Designing a minibinder for SsrA-binding protein

An arginine, long and positively charged, marks a helix at the site considered here on bacterial SsrA-binding protein. None of the binders below has been made or assayed, so structures and outcomes alike are predictions.

Target sequence: MAAQKHDPTRYTEMRNAKALRDYFVHDKFEAGVKLTGTEVKSIRAGKAQITDAFARIEKGEVWLYNAYIEEYSHGGLSQHSPRRPRKLLLRQPEIRKLLQEVETAGRQIVALRMYFKEALVKVEIATATGKKQFDKREDLKKREQNLEARRALHSRR

Starting minibinder, 67 residues: PSEKAKEMLEFLREKGENNDIDELLELVYNRFGDDDGEIDVKLDYYDDYIKLTFRIGDEEVEFLKPR

Folding the sequences together gives this model.
């Protein structure tokens, strides 16, 4: 308790830096992920990135794409492919909710973070809407307003 | 360290106590996440604090947040 001389790292978590900037996040879901042993070892070593990772629903299952898990240096002949698609493990009500949000609200599924929960690797995914589409609409409105204001100022000047 | 890294550390010190990790990360990205590159974030959990490591290009900014 009071002795902090052995304050080891309990676990490491990777965050998708780009998602918080590029998307409005709506509903979040914690998923398991089907991994090989070399992938788990690489993630535990902090040798993974989920920037630009996303998910798709295919034939009733949810798949994680574009997640990068570095090849494990001691993996030998049983190396994994760093960016292979990986099956996400979710309960059926969660898959139905995801499908509803994608089909009905036109939302995308992005990966937010990857972490250990006890001994298991988890990926938090979320339904999301791209901020660039929203920003373009607001930018066009502001551009039109600015053009009208500049025309008025130009006439006075 | 670059001026962006110094500004980020000061921002983290200002905002870190009053926001949870998700809120803090959103604030960081809103303030510093322009077109200059990706910001990768790693969290290392310890008993008494969480170490946040932000990678900005070839630089890293570390911040210790109490648990």
């Amino acid at each position: 308790m009071a002795a902090q001389k052995h304050d080891p790292t309990r676990y490491t978590e990777m965050r998708n830096a780009k998602a918080l900037r590029d998307y409005f996040v709506h509903d979040k879901f914690e998923a398991g992920v089907k991994l090989t042993g070399t992938e788990v070892k690489s993630i535990r070593a902090g040798k993974a990135q989920i920037t630009d990772a996303f998910a798709r629903i295919e034939k009733g299952e949810v798949w994680l794409y574009n997640a990068y898990i570095e090849e494990y240096s001691h993996g030998g002949l049983s190396q994994h492919s760093p960016r292979r698609p990986r099956k996400l493990l979710l309960r059926q009500p969660e898959i139905r909710k995801l499908l509803q949000e994608v089909e009905t609200a036109g939302r995308q599924i992005v990966a937010l973070r990857m972490y250990f929960k006890e001994a298991l690797v988890k990926v938090e995914i979320a339904t999301a809407t791209g901020k660039k589409q929203f920003d373009k609409r607001e930018d066009l409105k502001k551009r039109e307003q600015n053009l009208e204001a500049r025309r008025a100022l130009h006439s006075r000047r | 360290p670059s001026e962006k890294a110094k500004e980020m550390l000061e921002f983290l010190r200002e905002k870190g106590e009053n926001n949870d990790i998700d809120e803090l990360l959103e604030l960081v990205y809103n303030r510093f996440g322009d077109d200059d590159g990706e910001i990768d974030v790693k969290l290392d959990y310890y008993d008494d604090y969480i170490k946040l490591t932000f990678r900005i290009g070839d630089e890293e900014v570390e911040f210790l947040k109490p648990r």

Each trial alters the parent sequence, meaning the best binder so far, and is compared with it. Residues belong to the binder unless assigned to the target.

1. Problem: What does K42->Q, in strand 1, do? Solution: Predicted affinity is essentially unchanged. Neither version settles into a reliable binding pose, so there are no contacts to compare, and the starting design remains the parent sequence.

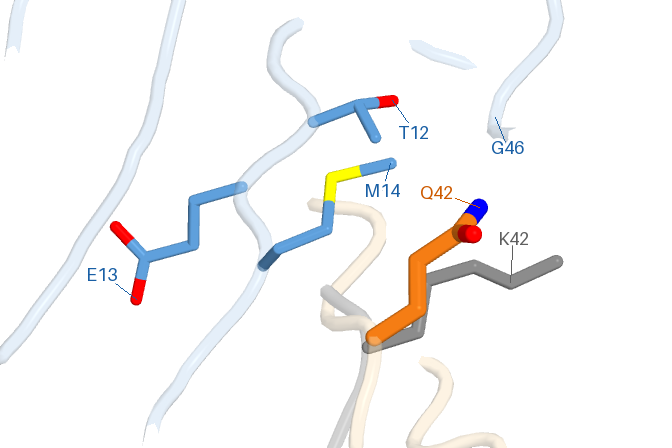
K42->Q, with the old side chain gray, the new one orange, and target T12, E13, M14 and G46 blue. The close-ups each come from a single predicted structure, whose polar contacts are dashed; a bond that most other predictions lack is treated as absent in the text.

2. Problem: How do R31->E in helix 2 and D44->T in strand 1 fare together? Solution: Predicted affinity increases greatly, and both are kept. A credible pose emerges, with T44 grazing target Y11 and T12 and E31 making no lasting contact. Threonine generally suits strands better than aspartate, but neither substitution can be credited alone.

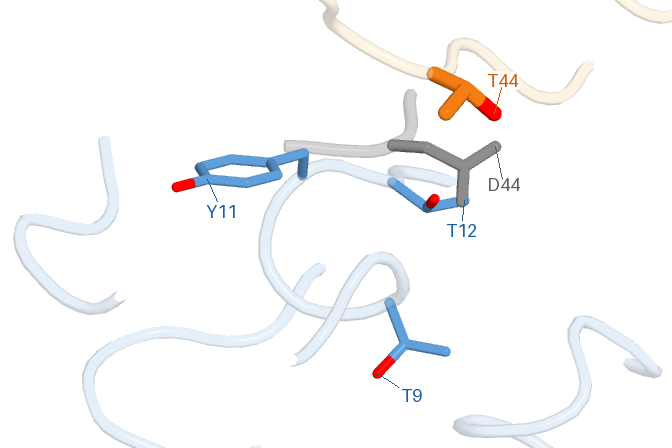
D44->T with target T9, Y11 and T12.

3. Problem: What follows from L43->N and Y45->I, both in strand 1? Solution: The pair is predicted to be severely damaging and is dropped. In the parent sequence, L43 and Y45 form backbone hydrogen bonds with target E13 and Y11 respectively, pairing strand with strand. L43 also rests on target R15, and Y45 on target Y11 and E13. The variant has no dependable pose.

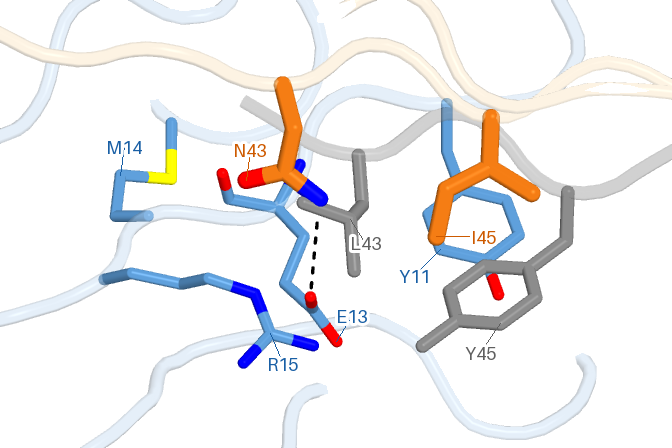
L43->N and Y45->I with target Y11, E13, M14 and R15.

4. Problem: What about E38->S in a loop, with K42->E? Solution: Predicted affinity decreases sharply, so neither stays. E38 sits near the like-charged target D52, and K42 lies against target T12; after substitution the binder cannot be placed reliably. Removing a repulsion should help, which casts suspicion on the charge reversal at 42 without isolating it.

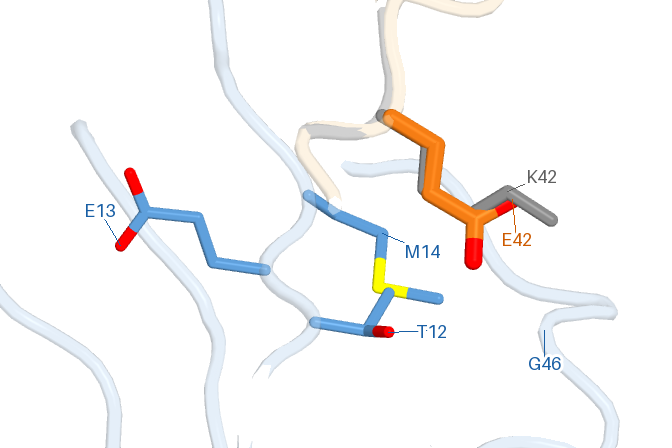
K42->E, overlaid on the earlier pose, with target T12, E13 and M14.

5. Problem: What happens when I21->V in helix 2 accompanies L43->N? Solution: Predicted affinity increases, and both enter the parent sequence. Position 21 only brushes target R15 either way. N43 keeps the backbone bond to target E13 and trades packing on target R15 for packing and another hydrogen bond with that glutamate. T44 also gains a hydrogen bond to target T12, suggesting a better-seated strand.

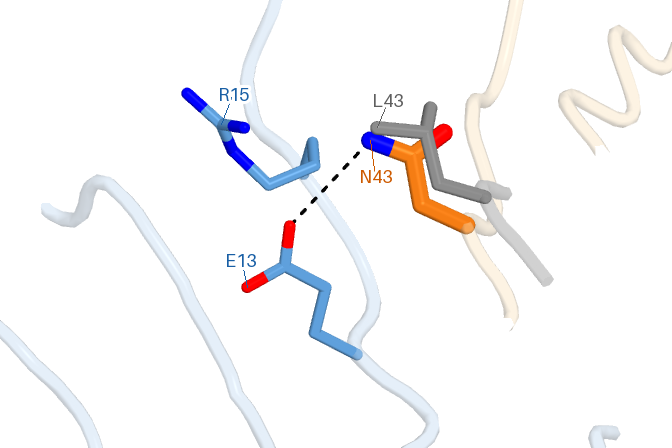
L43->N with target E13 and R15.

6. Problem: How does D40->N, in strand 1, fare? Solution: It is predicted to be tolerated, with no clear gain, and is not adopted. D40 already lies against target Q49 and hydrogen-bonds to target T51. The amide keeps these contacts and adds a hydrogen bond to target Q49, apparently worth little alone.

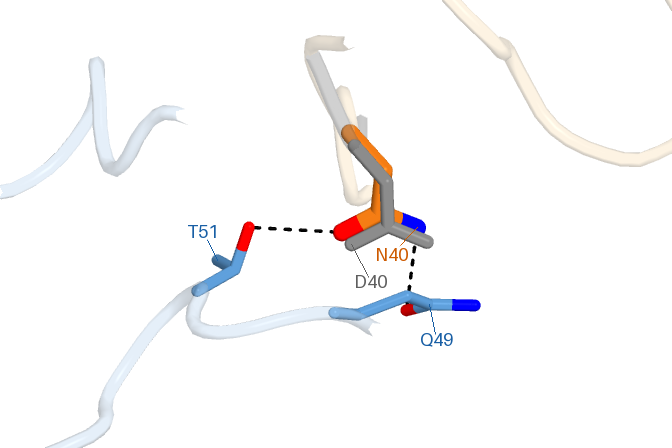
D40->N with target Q49 and T51.

7. Problem: What if D40->N comes with the loop substitution D20->T? Solution: The combination is predicted to be advantageous and is carried forward. N40 again bonds to target Q49 and T51, and E38 now touches target T51. Comparison with trial 6 points to T20, alone or together with N40, yet position 20 has no persistent target contact before or after, so the mechanism is unclear.

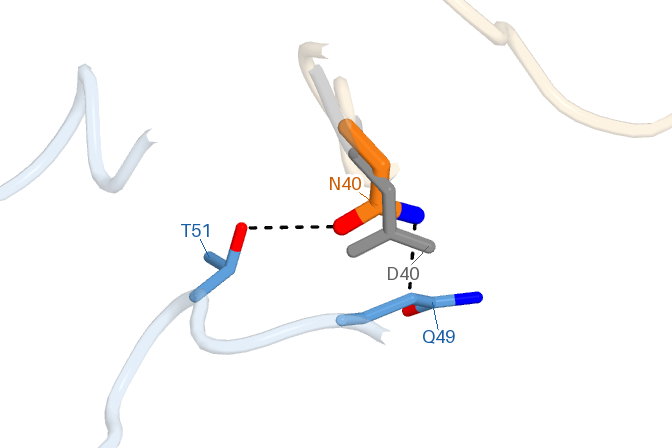
D40->N beside target Q49 and T51.

8. Problem: What does Y45->I do alone? Solution: Predicted affinity decreases, and tyrosine stays. Isoleucine preserves the strand pairing and the packing against target Y11 and E13, even adding a backbone bond to target R10. However, the hydrogen bonds from Y45 to target E13 and from T44 to target T12 disappear, suggesting that tyrosine's hydroxyl matters.

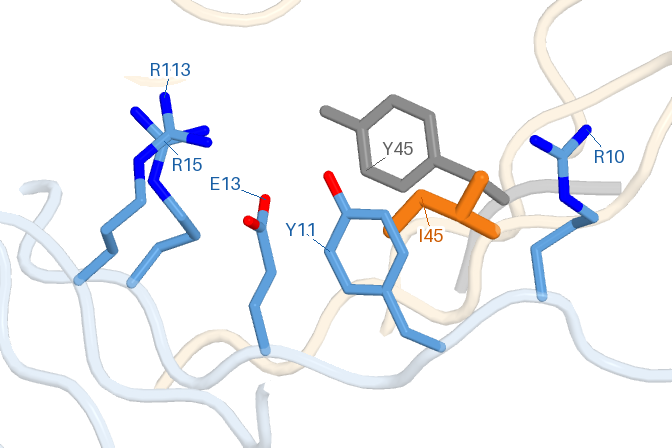
Y45->I with target R10, Y11 and E13.

9. Problem: How do E26->P in helix 2 and K42->L fare? Solution: They are predicted to be damaging and are discarded. Position 26 still meets target L20 and R21, and position 42 target T12 and M14, but E26's salt bridge to target K131 is gone. Other contacts also lapse, including a hydrogen bond from N43 to target E13. Proline may strain the helix, though the two effects are not separated.

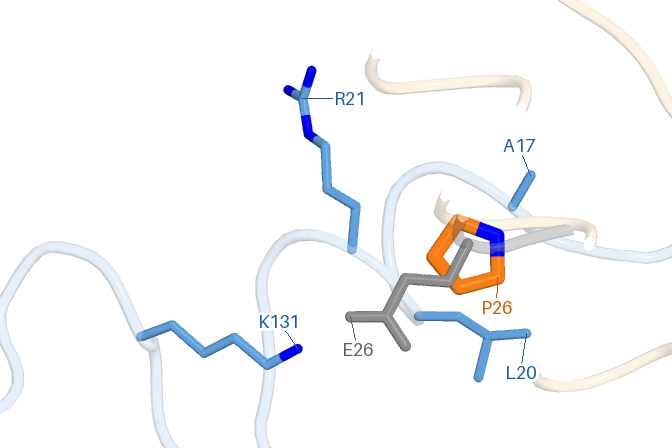
E26->P with target L20, R21 and K131.

10. Problem: What does the reversion N43->L do? Solution: Predicted affinity decreases, so N43 remains. Leucine keeps the backbone bond and returns to target R15, giving up the packing and extra hydrogen bond with target E13. This single substitution supports a role for asparagine in trial 5, probably because an amide suits the glutamate opposite.

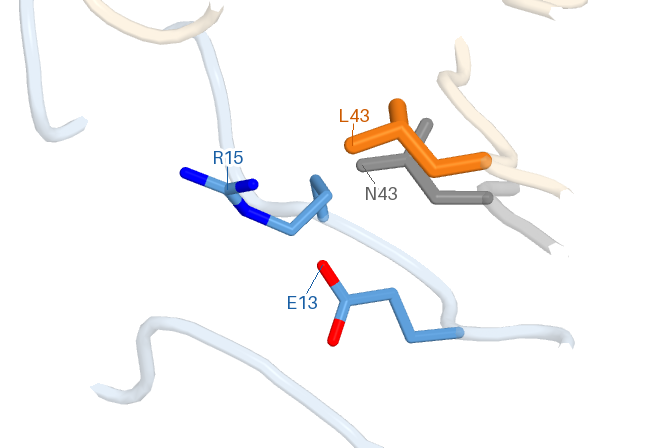
N43->L with target E13 and R15.

11. Problem: What comes of E26->D and Y29->L, both in helix 2? Solution: Predicted affinity decreases steeply, and the parent sequence stands. E26 reaches target K131, while Y29 covers target A17, K18 and R21; the variant lacks a trustworthy pose. Aspartate keeps the charge but shortens the reach, and leucine lacks the broad ring, so either could be responsible.

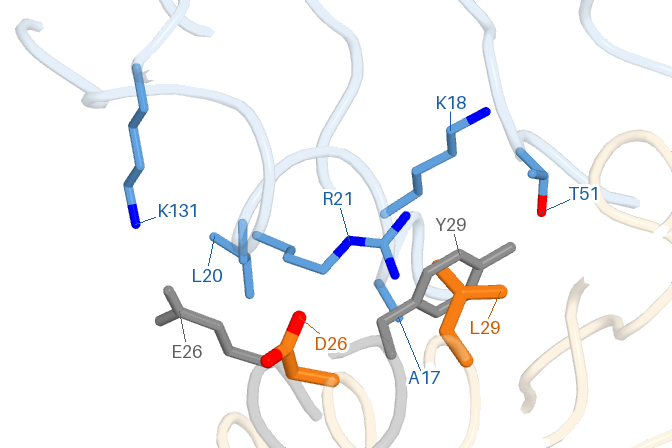
Y29->L and E26->D with target A17, K18, R21 and K131.

12. Problem: What about N30->F in helix 2 with Y46->F in a loop? Solution: This pair is predicted to be damaging and is set aside. F30 retains the contact with target R21 and adds others with target D139 and R143, while F46, like tyrosine, leans on target R10. These contacts do not explain the decline.

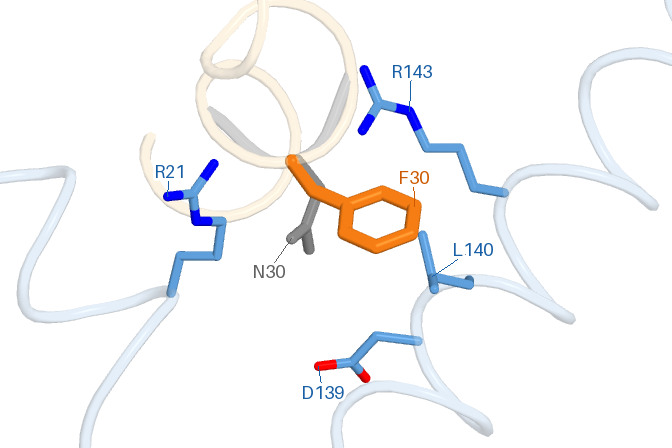
N30->F, with the old binder overlaid on the new pose, beside target R21, D139 and R143.

13. Problem: How do Y49->T in strand 2 and E62->D in strand 3 fare? Solution: Predicted affinity decreases, and neither is retained. Neither position consistently touches the target, before or after, but T44 loses its hydrogen bond to target T12. The effect may travel through the binder's own sheet.

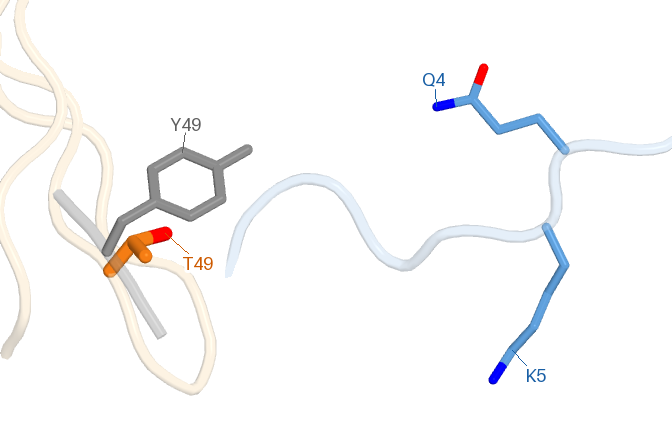
Y49->T with target Q4 and K5.

14. Problem: What does L25->F, in helix 2, do? Solution: It is predicted to be highly damaging, so leucine stays. L25 nestles among target R15, A17 and L20, whereas the variant finds no convincing pose. The larger, rigid ring probably does not fit that space.

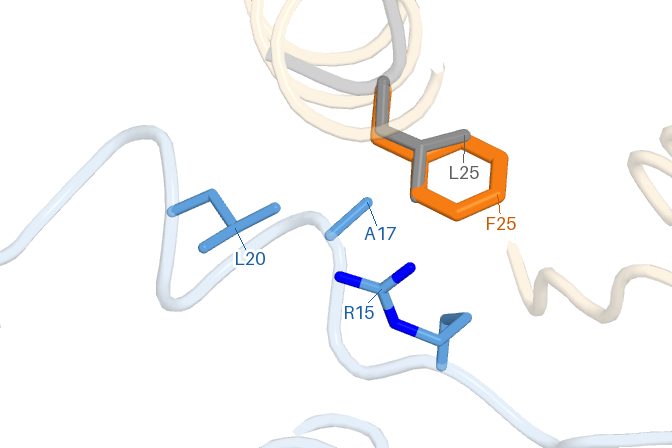
L25->F, overlaid on the earlier pose, with target R15, A17 and L20.

15. Problem: What results from N30->Q with Y45->E? Solution: A large decrease in predicted affinity rules the pair out. In the parent sequence N30 touches target R21 and Y45 hydrogen-bonds to target E13, but the variant's placement is uncertain. E45 would plausibly repel target E13, although Q30 may contribute too.

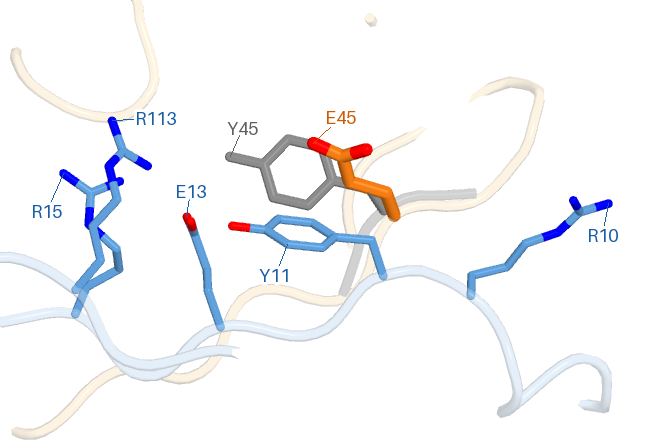
Y45->E, overlaid on the earlier pose, with target Y11, E13 and R113.

16. Problem: How does E26->L combine with N43->L? Solution: Predicted affinity decreases greatly, and both are rejected. No reliable pose remains, and leucine can supply neither E26's salt bridge to target K131 nor N43's side-chain bond to target E13. The loss exceeds that in trial 10, suggesting an added cost at position 26.

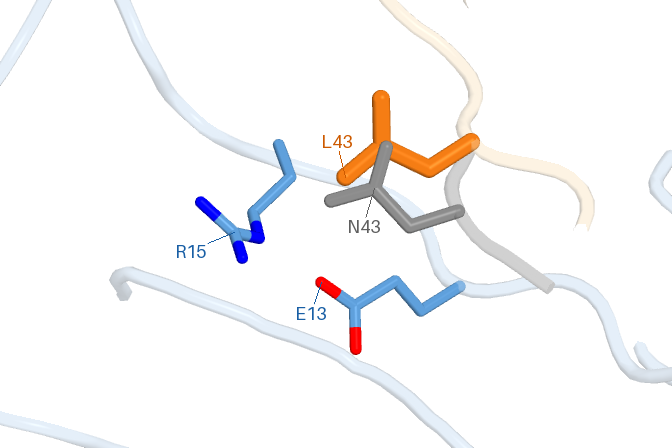
N43->L beside target E13 and R15.

17. Problem: What if L25->F is paired with Y29->L? Solution: Together they are predicted to be severely damaging, leaving the parent sequence unchanged. L25 and Y29 both rest on target A17 and its neighbors, while the variant has no well-defined pose. Shrinking position 29 evidently fails to compensate for the ring at 25.

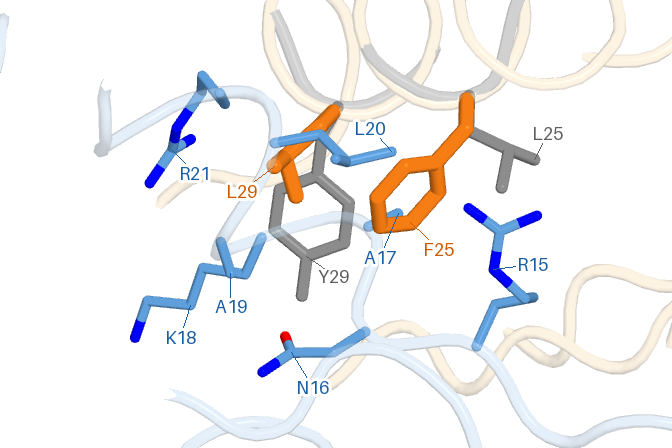
Y29->L and L25->F, overlaid on the earlier pose, with target R15, A17, K18, L20 and R21.

18. Problem: What does the loop substitution E38->P do? Solution: Predicted affinity increases, and proline is kept. P38 still touches target T51 but puts no negative charge near target D52, and D34 gains a salt bridge to target K18. Relieved repulsion and a stiffer loop are both plausible causes.

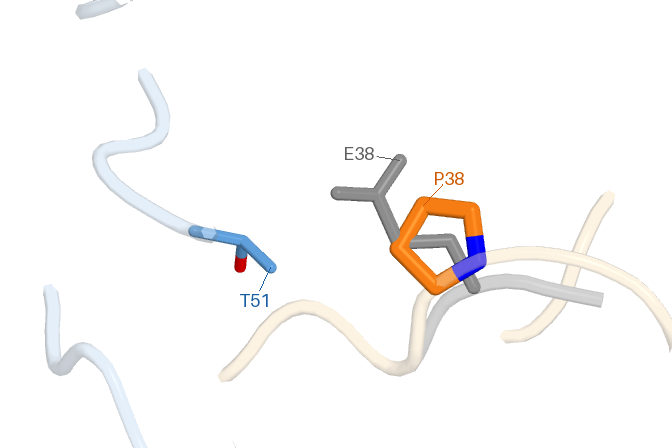
E38->P, with the old binder overlaid on the new pose, beside target T51.

The best design comes from trial 18 and carries D20->T, I21->V, R31->E, E38->P, D40->N, L43->N and D44->T. Its predicted affinity is far above that of the start, and its interface is modelled with confidence.

Final sequence: PSEKAKEMLEFLREKGENNTVDELLELVYNEFGDDDGPINVKNTYYDDYIKLTFRIGDEEVEFLKPR

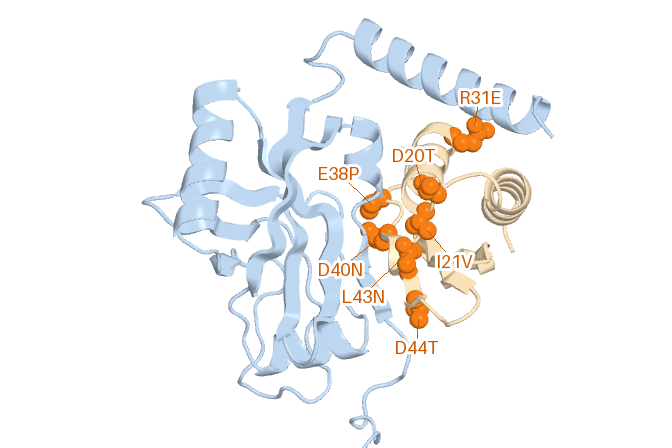
The final complex, with the target pale blue, the binder pale orange, and side chains that differ from the start as orange spheres.

The predictions favor a binder that grips this target with a strand and a helix. On the strand, the backbones of V41, N43 and Y45 pair with target R15, E13 and Y11. Side chains that donate hydrogen bonds suit this edge: N43 and Y45 for target E13, T44 for target T12, and N40 for target Q49 and T51.

On the helix, they favor leucine at 25 and retaining tyrosine at 29, against the target surface from A17 to R21. Acidic side chains meet the surrounding positive charges: D22 pairs with target R15, E26 with target K131, and loop residue D34 with target K18 and R21. Proline suits position 38.

They disfavor phenylalanine at 25 and aliphatic replacements at 43 or 45. With less certainty, since these substitutions come in pairs, they also argue against shortening or neutralizing E26 and against placing glutamate at 42 or 45.